# Mutating an antibody Fv against a WXG100 family protein

The target is a WXG100 family type VII secretion target from Micromonosporaceae.

Target sequence: MPFIGMDPESAKALAAKMSKTAETINQAVAQLTSAVDGVNWKGPDAERFKQEWKSNCVPAVKKVAEVLTSNGAKLNKEADEQVNTSK

Starting Fv: VH: EVQLVQSGAEVKKPGASVKVSCKASGYTFTSHSISWVRQAPGQRLEWMGYIWYFDGEAKYNEKFTGRVTITRDTSASTAYMELSSLRSEDTAVYYCARDDVDIDKVASWYLGYWGQGTLVTVSS VL: DIQMTQSPSSLSASVGDRVTITCRASQDIFDWLNWYQQKPGKAPKLLLYYADNLASGVPSRFSGSGSGTDYTLTISSLQPEDFATYFCQQGFVSPKTFGGGTKVEIK

Folding the sequences together gives this model.
Amino acid sequence: MPFIGMDPESAKALAAKMSKTAETINQAVAQLTSAVDGVNWKGPDAERFKQEWKSNCVPAVKKVAEVLTSNGAKLNKEADEQVNTSK
Amino acid sequence: EVQLVQSGAEVKKPGASVKVSCKASGYTFTSHSISWVRQAPGQRLEWMGYIWYFDGEAKYNEKFTGRVTITRDTSASTAYMELSSLRSEDTAVYYCARDDVDIDKVASWYLGYWGQGTLVTVSS
Amino acid sequence: DIQMTQSPSSLSASVGDRVTITCRASQDIFDWLNWYQQKPGKAPKLLLYYADNLASGVPSRFSGSGSGTDYTLTISSLQPEDFATYFCQQGFVSPKTFGGGTKVEIK
């Protein structure tokens, strides 16, 4: 993604925020997964809920985290390249 | 070529502090976080914390809370790790490593480049 | 903290053997699993990241597999230079924990 209309420092700040947000999402996923697995609730309904959490909820949130990490890193790299090509 | 060059080995007494440096070259220093990892003789690698690439804020493994301080000097492209109140079990090789991500594939962080290690020996 | 359990702790094998090392996480780490090689007196070197992606310059005899909590490093045909200790590491959440290591010795 080329830098057009944004200075390199502002782009690096946005990239950093995207990457930090992805880390926060991963931490939340780990914390909630532990809480779900530790809840004192047994039986078929409990197992169905835990499966829904693991099979549907977590993958959706993780995809968001992956997109933020990848695009944050790309934006940061583009910002560095813009600075290096400026004389 | 990315390089991380660490300060030399140190021998310390119990109760003292040690500060290890890690000078980076071959890339824009503020584009990557730096992690610190130690390895006691015959033991597993142990992640101590990192310094965030953008604002220089450090995050620590709670095991070391109160004893470790991670800092950097961006003008010198150098990261530092200081460990206080040293004990004999702190004898280890201390590594700095650059946090990397593959932007063209899957966006997960790994330690792509490592310093040569700094042996810290704590003995009476 | 996510605990990483690695097995075996050591093994002996002959040149040309297929070697398999396993790593288990205490909870799902969603393929955020890295493998490192460490030779005596040297810093670790990245071998694989995100479970099965080879790092630059790593020979194709190294491969990774697994998902969820269970991951495997395979060396398809062991070479003399593969005599080292291998570590897994989860990169999913802080603290980024490592396995106990597997020392590979060549008979």
């Amino acid at each position: 993604m080329p830098f057009i209309g944004m200075d390199p420092e502002s782009a690096k700040a946005l990239a950093a925020k995207m990457s930090k947000t992805a880390e926060t999402i991963n931490q939340a996923v780990a914390q909630l997964t532990s809480a779900v697995d530790g809840v004192n609730w047994k039986g078929p309904d409990a197992e169905r809920f835990k499966q829904e959490w693991k099979s549907n909820c977590v993958p959706a949130v993780k995809k968001v985290a992956e997109v933020l990490t990848s695009n944050g890193a790309k934006l940061n790299k583009e910002a560095d390249e813009q600075v290096n090509t400026s004389k | 070529e990315v390089q991380l060059v660490q300060s030399g080995a140190e021998v310390k007494k119990p109760g003292a502090s040690v500060k290890v440096s890690c000078k980076a070259s071959g890339y824009t220093f503020t584009s990557h976080s730096i992690s610190w990892v130690r390895q006691a003789p015959g033991q597993r690698l142990e992640w101590m914390g990192y310094i965030w690439y953008f604002d220089g804020e450090a995050k620590y493994n709670e095991k070391f809370t109160g004893r470790v301080t991670i800092t950097r000097d961006t003008s010198a492209s150098t990261a530092y790790m200081e460990l206080s109140s040293l004990r004999s079990e702190d004898t280890a090789v201390y590594y700095c490593a650059r946090d990397d991500v593959d932007i063209d594939k899957v966006a997960s962080w790994y330690l792509g480049y490592w310093g040569q290690g700094t042996l810290v020996t704590v003995s009476s | 903290d996510i605990q990483m359990t690695q097995s075996p702790s050591s093994l002996s094998a002959s040149v040309g053997d297929r070697v398999t090392i396993t790593c288990r996480a205490s909870q799902d780490i969603f393929d955020w699993l890295n493998w490192y090689q460490q030779k005596p007196g040297k810093a670790p070197k990245l071998l694989l990241y995100y479970a099965d992606n080879l790092a630059s310059g790593v020979p194709s005899r190294f491969s990774g597999s697994g998902s969820g909590t269970d991951y495997t490093l395979t060396i398809s045909s062991l070479q003399p230079e593969d005599f080292a200790t291998y570590f897994c590491q989860q990169g999913f959440v802080s603290p980024k924990t490592f396995g106990g290591g597997t020392k590979v010795e060549i008979k």

The site is helical. The heavy chain faces target residues K12 to E23 and E66 to D80, where small alanines lie among charged side chains. The light chain covers target N26 to A30, along with V58, K62 and E66.

All structures and binding outcomes here are computer predictions, not measurements. Numbering is sequential along each chain and follows no antibody scheme. Each design is made from the baseline, the best design so far, which is initially the starting Fv.

## Heavy-chain Y53→W

In the model, Y53→W appears strongly favorable to binding. The tyrosine in CDR-H2 rests against target A16, while tryptophan also reaches K12, A15 and N76. Alanines leave room on a helix surface, and the broader ring probably fills that room better. This design becomes the baseline.

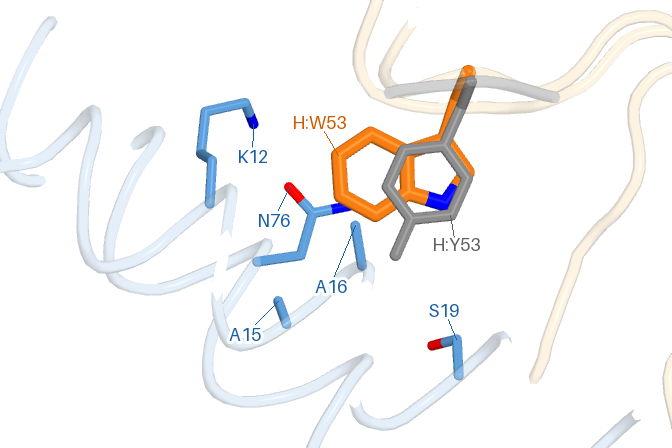
Heavy-chain Y53→W, with the old side chain in gray, the new one in orange, and target K12, A15, A16, S19 and N76 in blue. Throughout, dashed lines are the polar contacts of just the one model drawn; some don't hold up in repeat predictions, and the text doesn't count them.

## Heavy-chain A107→R

Carrying A107→R, the Fv is predicted to bind less well than the baseline. The CDR-H3 alanine sits against target T69, whereas arginine lies against E66 without a modelled salt bridge. Heavy-chain W52 and F54 also lose touch with target S19 and K12, respectively. A close fit may matter more here than a complementary charge, and alanine stays.

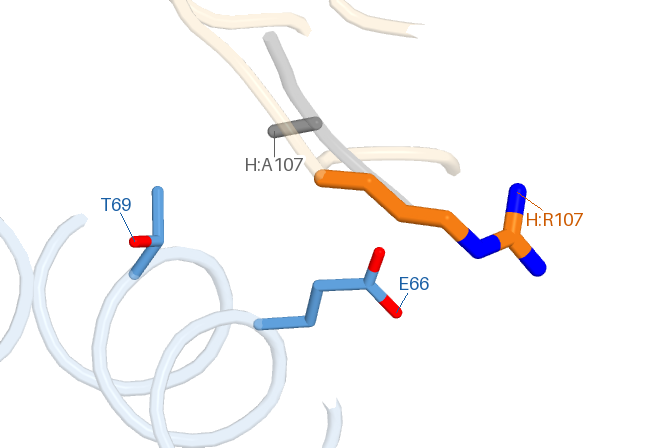
Heavy-chain A107→R with target E66 and T69.

## Heavy-chain W52→I

According to the structural model, W52→I greatly decreases binding. Tryptophan spans target A16, S19 and K20, but isoleucine reaches only K20. A new salt bridge from heavy-chain D55 to that lysine apparently cannot make up for the lost ring surface. The mutation is dropped.

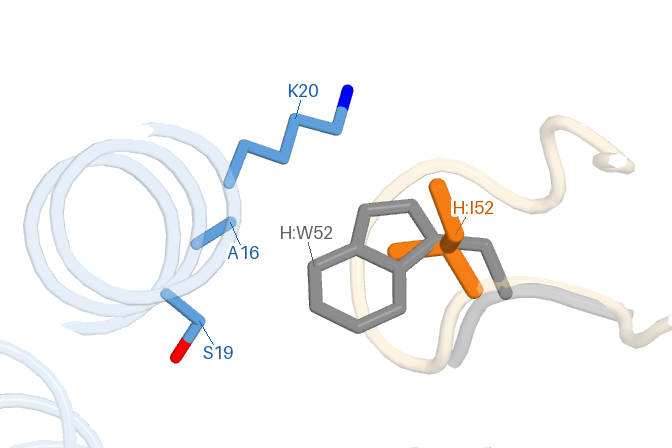
Heavy-chain W52→I with target A16, S19 and K20.

## Heavy-chain S31→Y/K105→H

Predicted binding deteriorates after S31→Y/K105→H. The CDR-H1 serine hydrogen-bonds to target K12 and D80 and has a backbone hydrogen bond with N76. Tyrosine merely leans on K12 and D80. At heavy-chain 105, a glancing contact with target S70 disappears. The lost hydrogen bonds are a plausible cause, although neither mutation is tested alone, and neither is kept.

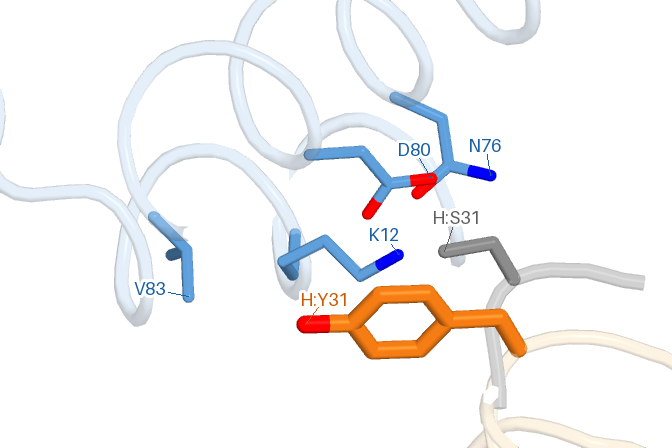
Heavy-chain S31→Y with target K12, N76, D80 and V83.

## Heavy-chain V106→P

Placed in the baseline, V106→P is computed to favor binding. Valine touches target E66, while proline has no lasting target contact. Elsewhere, light-chain Y50 gains a hydrogen bond to target K62, and heavy-chain I103 loses contact with target K77. These changes do not clearly explain the gain, though proline may hold CDR-H3 in a useful shape. This design is the new baseline.

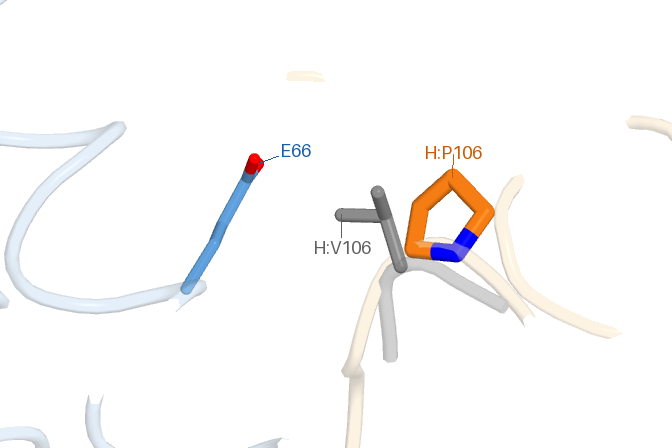
Heavy-chain V106→P with target E66.

## Light-chain F30→Y

With F30→Y, the Fv is essentially unchanged in predicted binding. Either ring in CDR-L1 lies against target V29, V58 and K62, so the hydroxyl seems to add little. A backbone hydrogen bond with K62 goes, as does the contact of light-chain F92 with target A30, at no evident cost. The baseline stands.

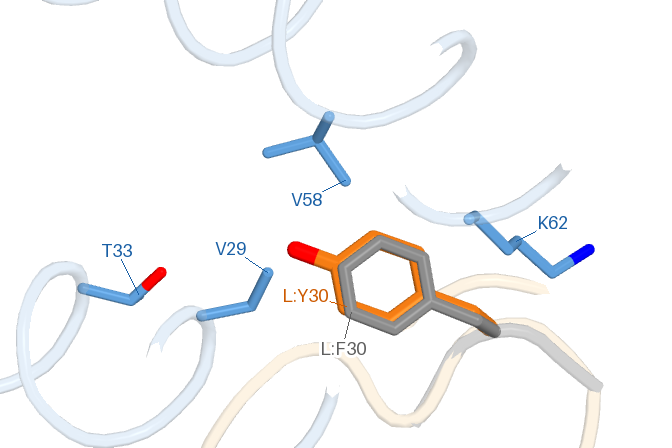
Light-chain F30→Y with target V29, T33, V58 and K62.

## Heavy-chain W52→Y

The model indicates that W52→Y leaves binding about the same. Tyrosine gives up target S19 but still covers A16 and K20, and it hydrogen-bonds to the A16 backbone. Heavy-chain Y50 gains packing against target E23, while light-chain Y50 loses its hydrogen bond to target K62. Set beside the isoleucine result, this suggests that position 52 needs an aromatic face. Tryptophan stays.

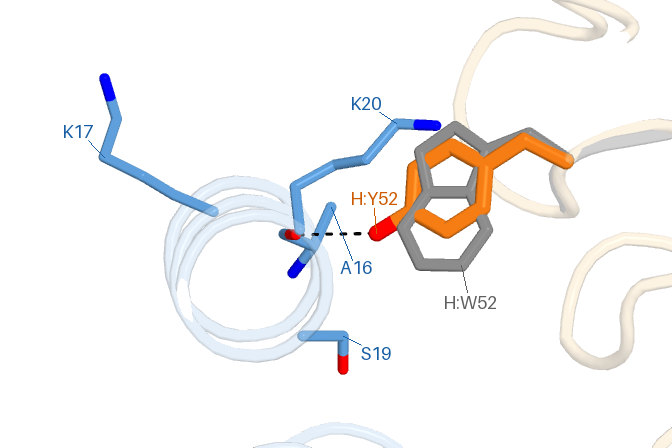
Heavy-chain W52→Y with target A16, K17, S19 and K20.

## Light-chain F30→L/S94→V

Computed binding improves after F30→L/S94→V. Leucine keeps target V58 and K62, giving up V29 and the backbone hydrogen bond with K62. In CDR-L3, serine only grazes target E23 and Q27, whereas valine has a backbone hydrogen bond with Q27, as serine does in the starting Fv. Heavy-chain Y50 and light-chain Y50 settle against target E23 and E66, respectively. The gain may reflect better overall seating and cannot be assigned to either mutation. Both enter the baseline.

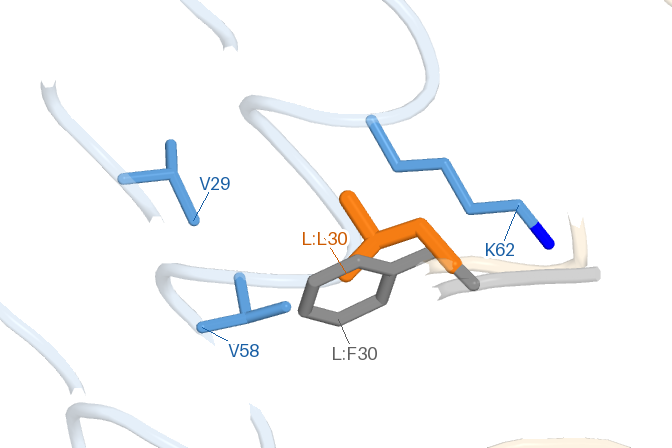
Light-chain F30→L with target V29, V58 and K62.

## Light-chain L30→D

In the model, L30→D appears unfavorable to binding. Aspartate retains target K62, loses V58 and brings a negative charge close to E66. Target K62 also loses its salt bridge with light-chain D31 and its hydrogen bond with light-chain Y50. Charge repulsion and lost nonpolar contact probably both contribute, and leucine stays.

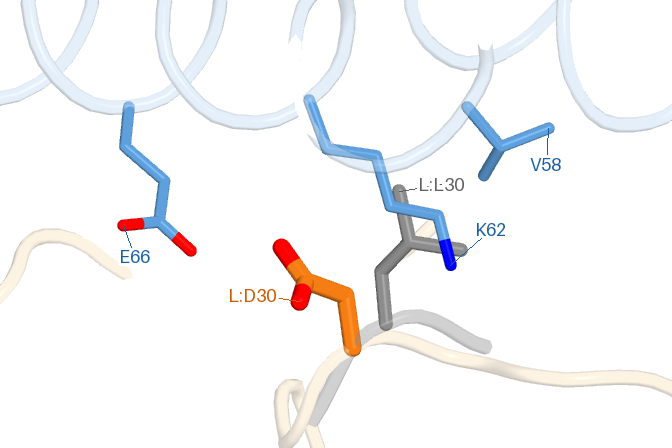
Light-chain L30→D with target V58, K62 and E66.

## Heavy-chain T28→A

Carrying T28→A, the Fv is expected to bind about as well as the baseline. Threonine rests on target D80, and alanine only brushes it, which suggests that this contact contributes little. The mutation is not carried forward.

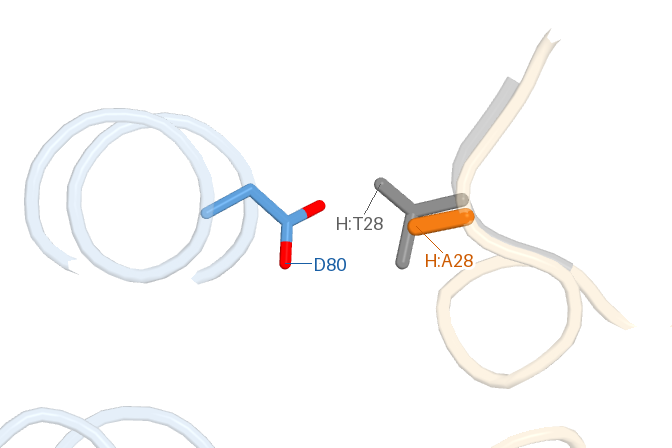
Heavy-chain T28→A with target D80.

## Light-chain F92→S/V93→Y

According to the model, F92→S/V93→Y sharply decreases binding. Phenylalanine covers target N26, V29 and A30, with a backbone hydrogen bond to N26, and valine touches N26 and Q27. Both replacements instead meet target K62, serine through hydrogen bonds and tyrosine through packing.

The Fv sits differently, and even heavy-chain Y50 and W52 lose contacts. The original pair probably helps anchor the pose, though their separate roles are unresolved. The baseline stands.

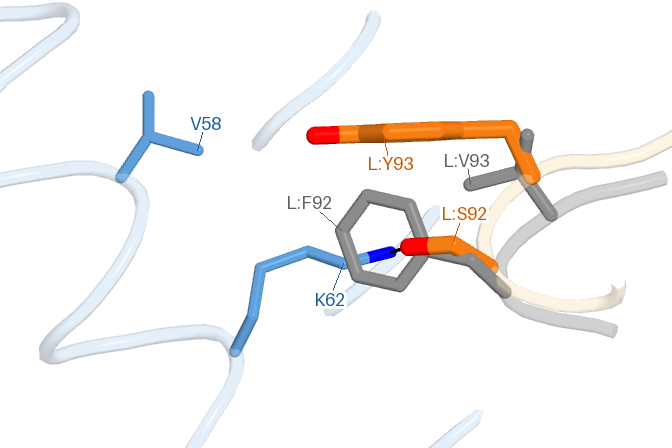
Light-chain F92→S/V93→Y with target V58 and K62, the old binder laid onto the new pose.

## Light-chain D31→E

Predicted binding remains comparable after D31→E. Both acids form a salt bridge with target K62. Glutamate loses the accompanying packing, and light-chain Y50 no longer rests on target E66. Charge seems to matter more than length here, and the baseline keeps aspartate.

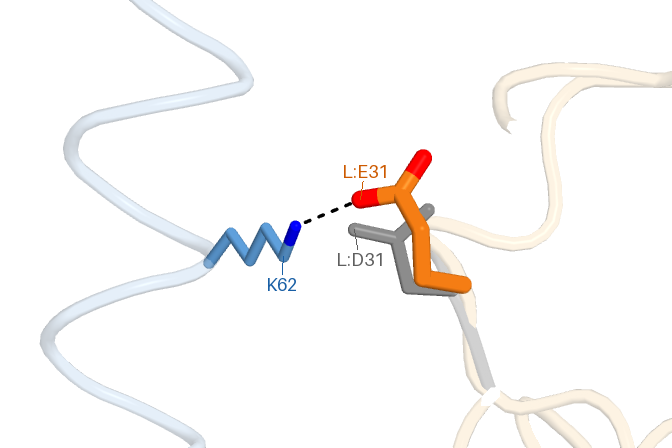
Light-chain D31→E with target K62.

## Heavy-chain W53→Y/P106→I

Placed in the baseline, W53→Y/P106→I is computed to be strongly unfavorable to binding. Tyrosine trades the packing against target K12, A15, A16 and N76 for a hydrogen bond to S19. Isoleucine lies against target E66, which proline hardly reaches. Heavy-chain S31 and Y50 lose hydrogen bonds to target K12 and K20, respectively. The result agrees with the earlier advantage of tryptophan, but removing proline may also contribute. Neither mutation is kept.

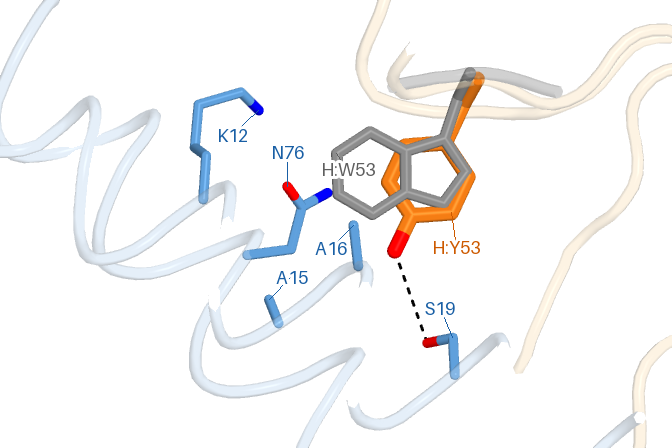
Heavy-chain W53→Y with target K12, A15, A16, S19 and N76.

## Heavy-chain P106→V/light-chain L30→F

With heavy-chain P106→V/light-chain L30→F, the Fv is impaired in predicted binding. Both mutations restore starting residues. Valine makes no stable target contact, and phenylalanine regains target V29. However, heavy-chain I103 loses its backbone hydrogen bond with target S70, and light-chain D31 loses its salt bridge with target K62. These positions may therefore act through their neighbors. The baseline is retained.

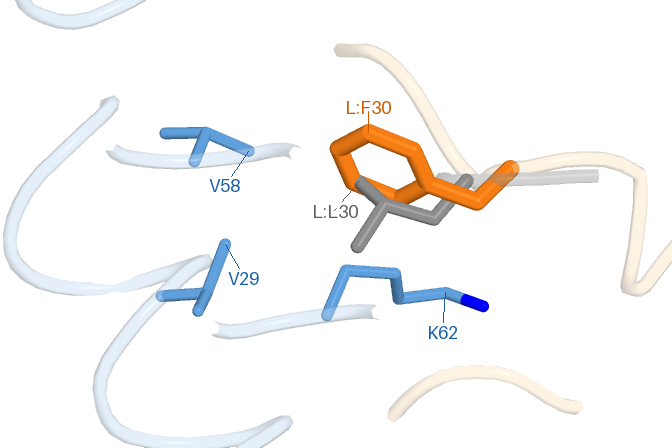
Light-chain L30→F with target V29, V58 and K62.

## Heavy-chain Y50→T/P106→W

The model predicts that Y50→T/P106→W greatly decreases binding. Tyrosine hydrogen-bonds to target K20 and E23, while the shorter threonine holds neither. Tryptophan makes fuller contact with target E66 than proline does, but heavy-chain S31, W52 and W53 all lose contacts. The missing reach of tyrosine is a likely cause, although added bulk at 106 could share the blame. Both mutations are dropped.

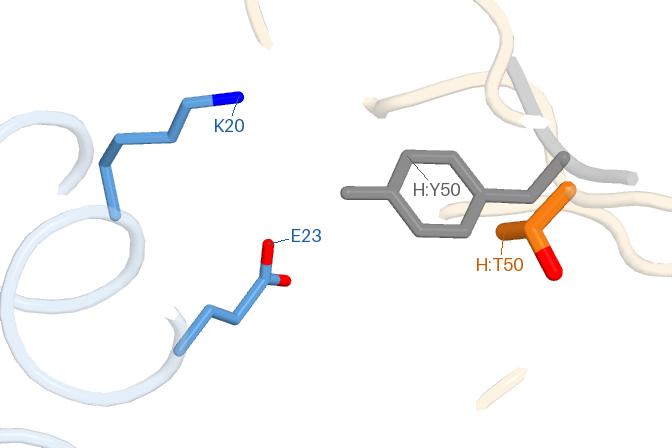
Heavy-chain Y50→T with target K20 and E23.

## The final design

The best design combines heavy-chain Y53→W/V106→P with light-chain F30→L/S94→V. It is predicted to bind far better than the starting Fv, and its interface is modelled with confidence.

Final Fv: VH: EVQLVQSGAEVKKPGASVKVSCKASGYTFTSHSISWVRQAPGQRLEWMGYIWWFDGEAKYNEKFTGRVTITRDTSASTAYMELSSLRSEDTAVYYCARDDVDIDKPASWYLGYWGQGTLVTVSS VL: DIQMTQSPSSLSASVGDRVTITCRASQDILDWLNWYQQKPGKAPKLLLYYADNLASGVPSRFSGSGSGTDYTLTISSLQPEDFATYFCQQGFVVPKTFGGGTKVEIK

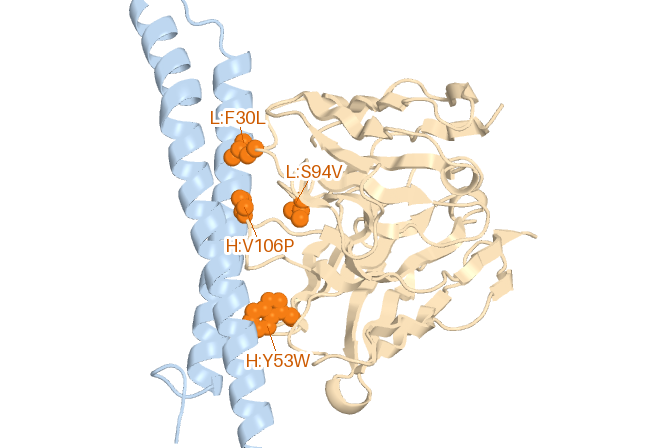
The whole final complex, with the target in pale blue, the Fv in pale orange and the side chains that differ from the start as orange spheres.

## What this target wants from a binder

On the heavy chain, the predictions favor an aromatic CDR-H2 over target K12 to E23: tryptophan at 53, tryptophan or tyrosine at 52, and tyrosine at 50 to reach target K20 and E23. They also favor keeping a small hydrogen-bonding residue at heavy-chain 31, with proline at 106 and alanine at 107. Heavy-chain F54, I103 and W109 add packing but are untested, while position 28 tolerates alanine.

On the light chain, the predictions favor nonpolar F92 and V93 against target N26 to A30, and leucine at 30 together with valine at 94. Either acid at light-chain 31 can pair with target K62.

They argue against an acid at light-chain 30 near target E66, arginine at heavy-chain 107 and loss of the ring at heavy-chain 52. Larger residues at heavy-chain 106, tried only alongside other mutations, add contact with target E66 in designs predicted to bind much worse, so a new contact must be weighed against what the rest of the interface loses.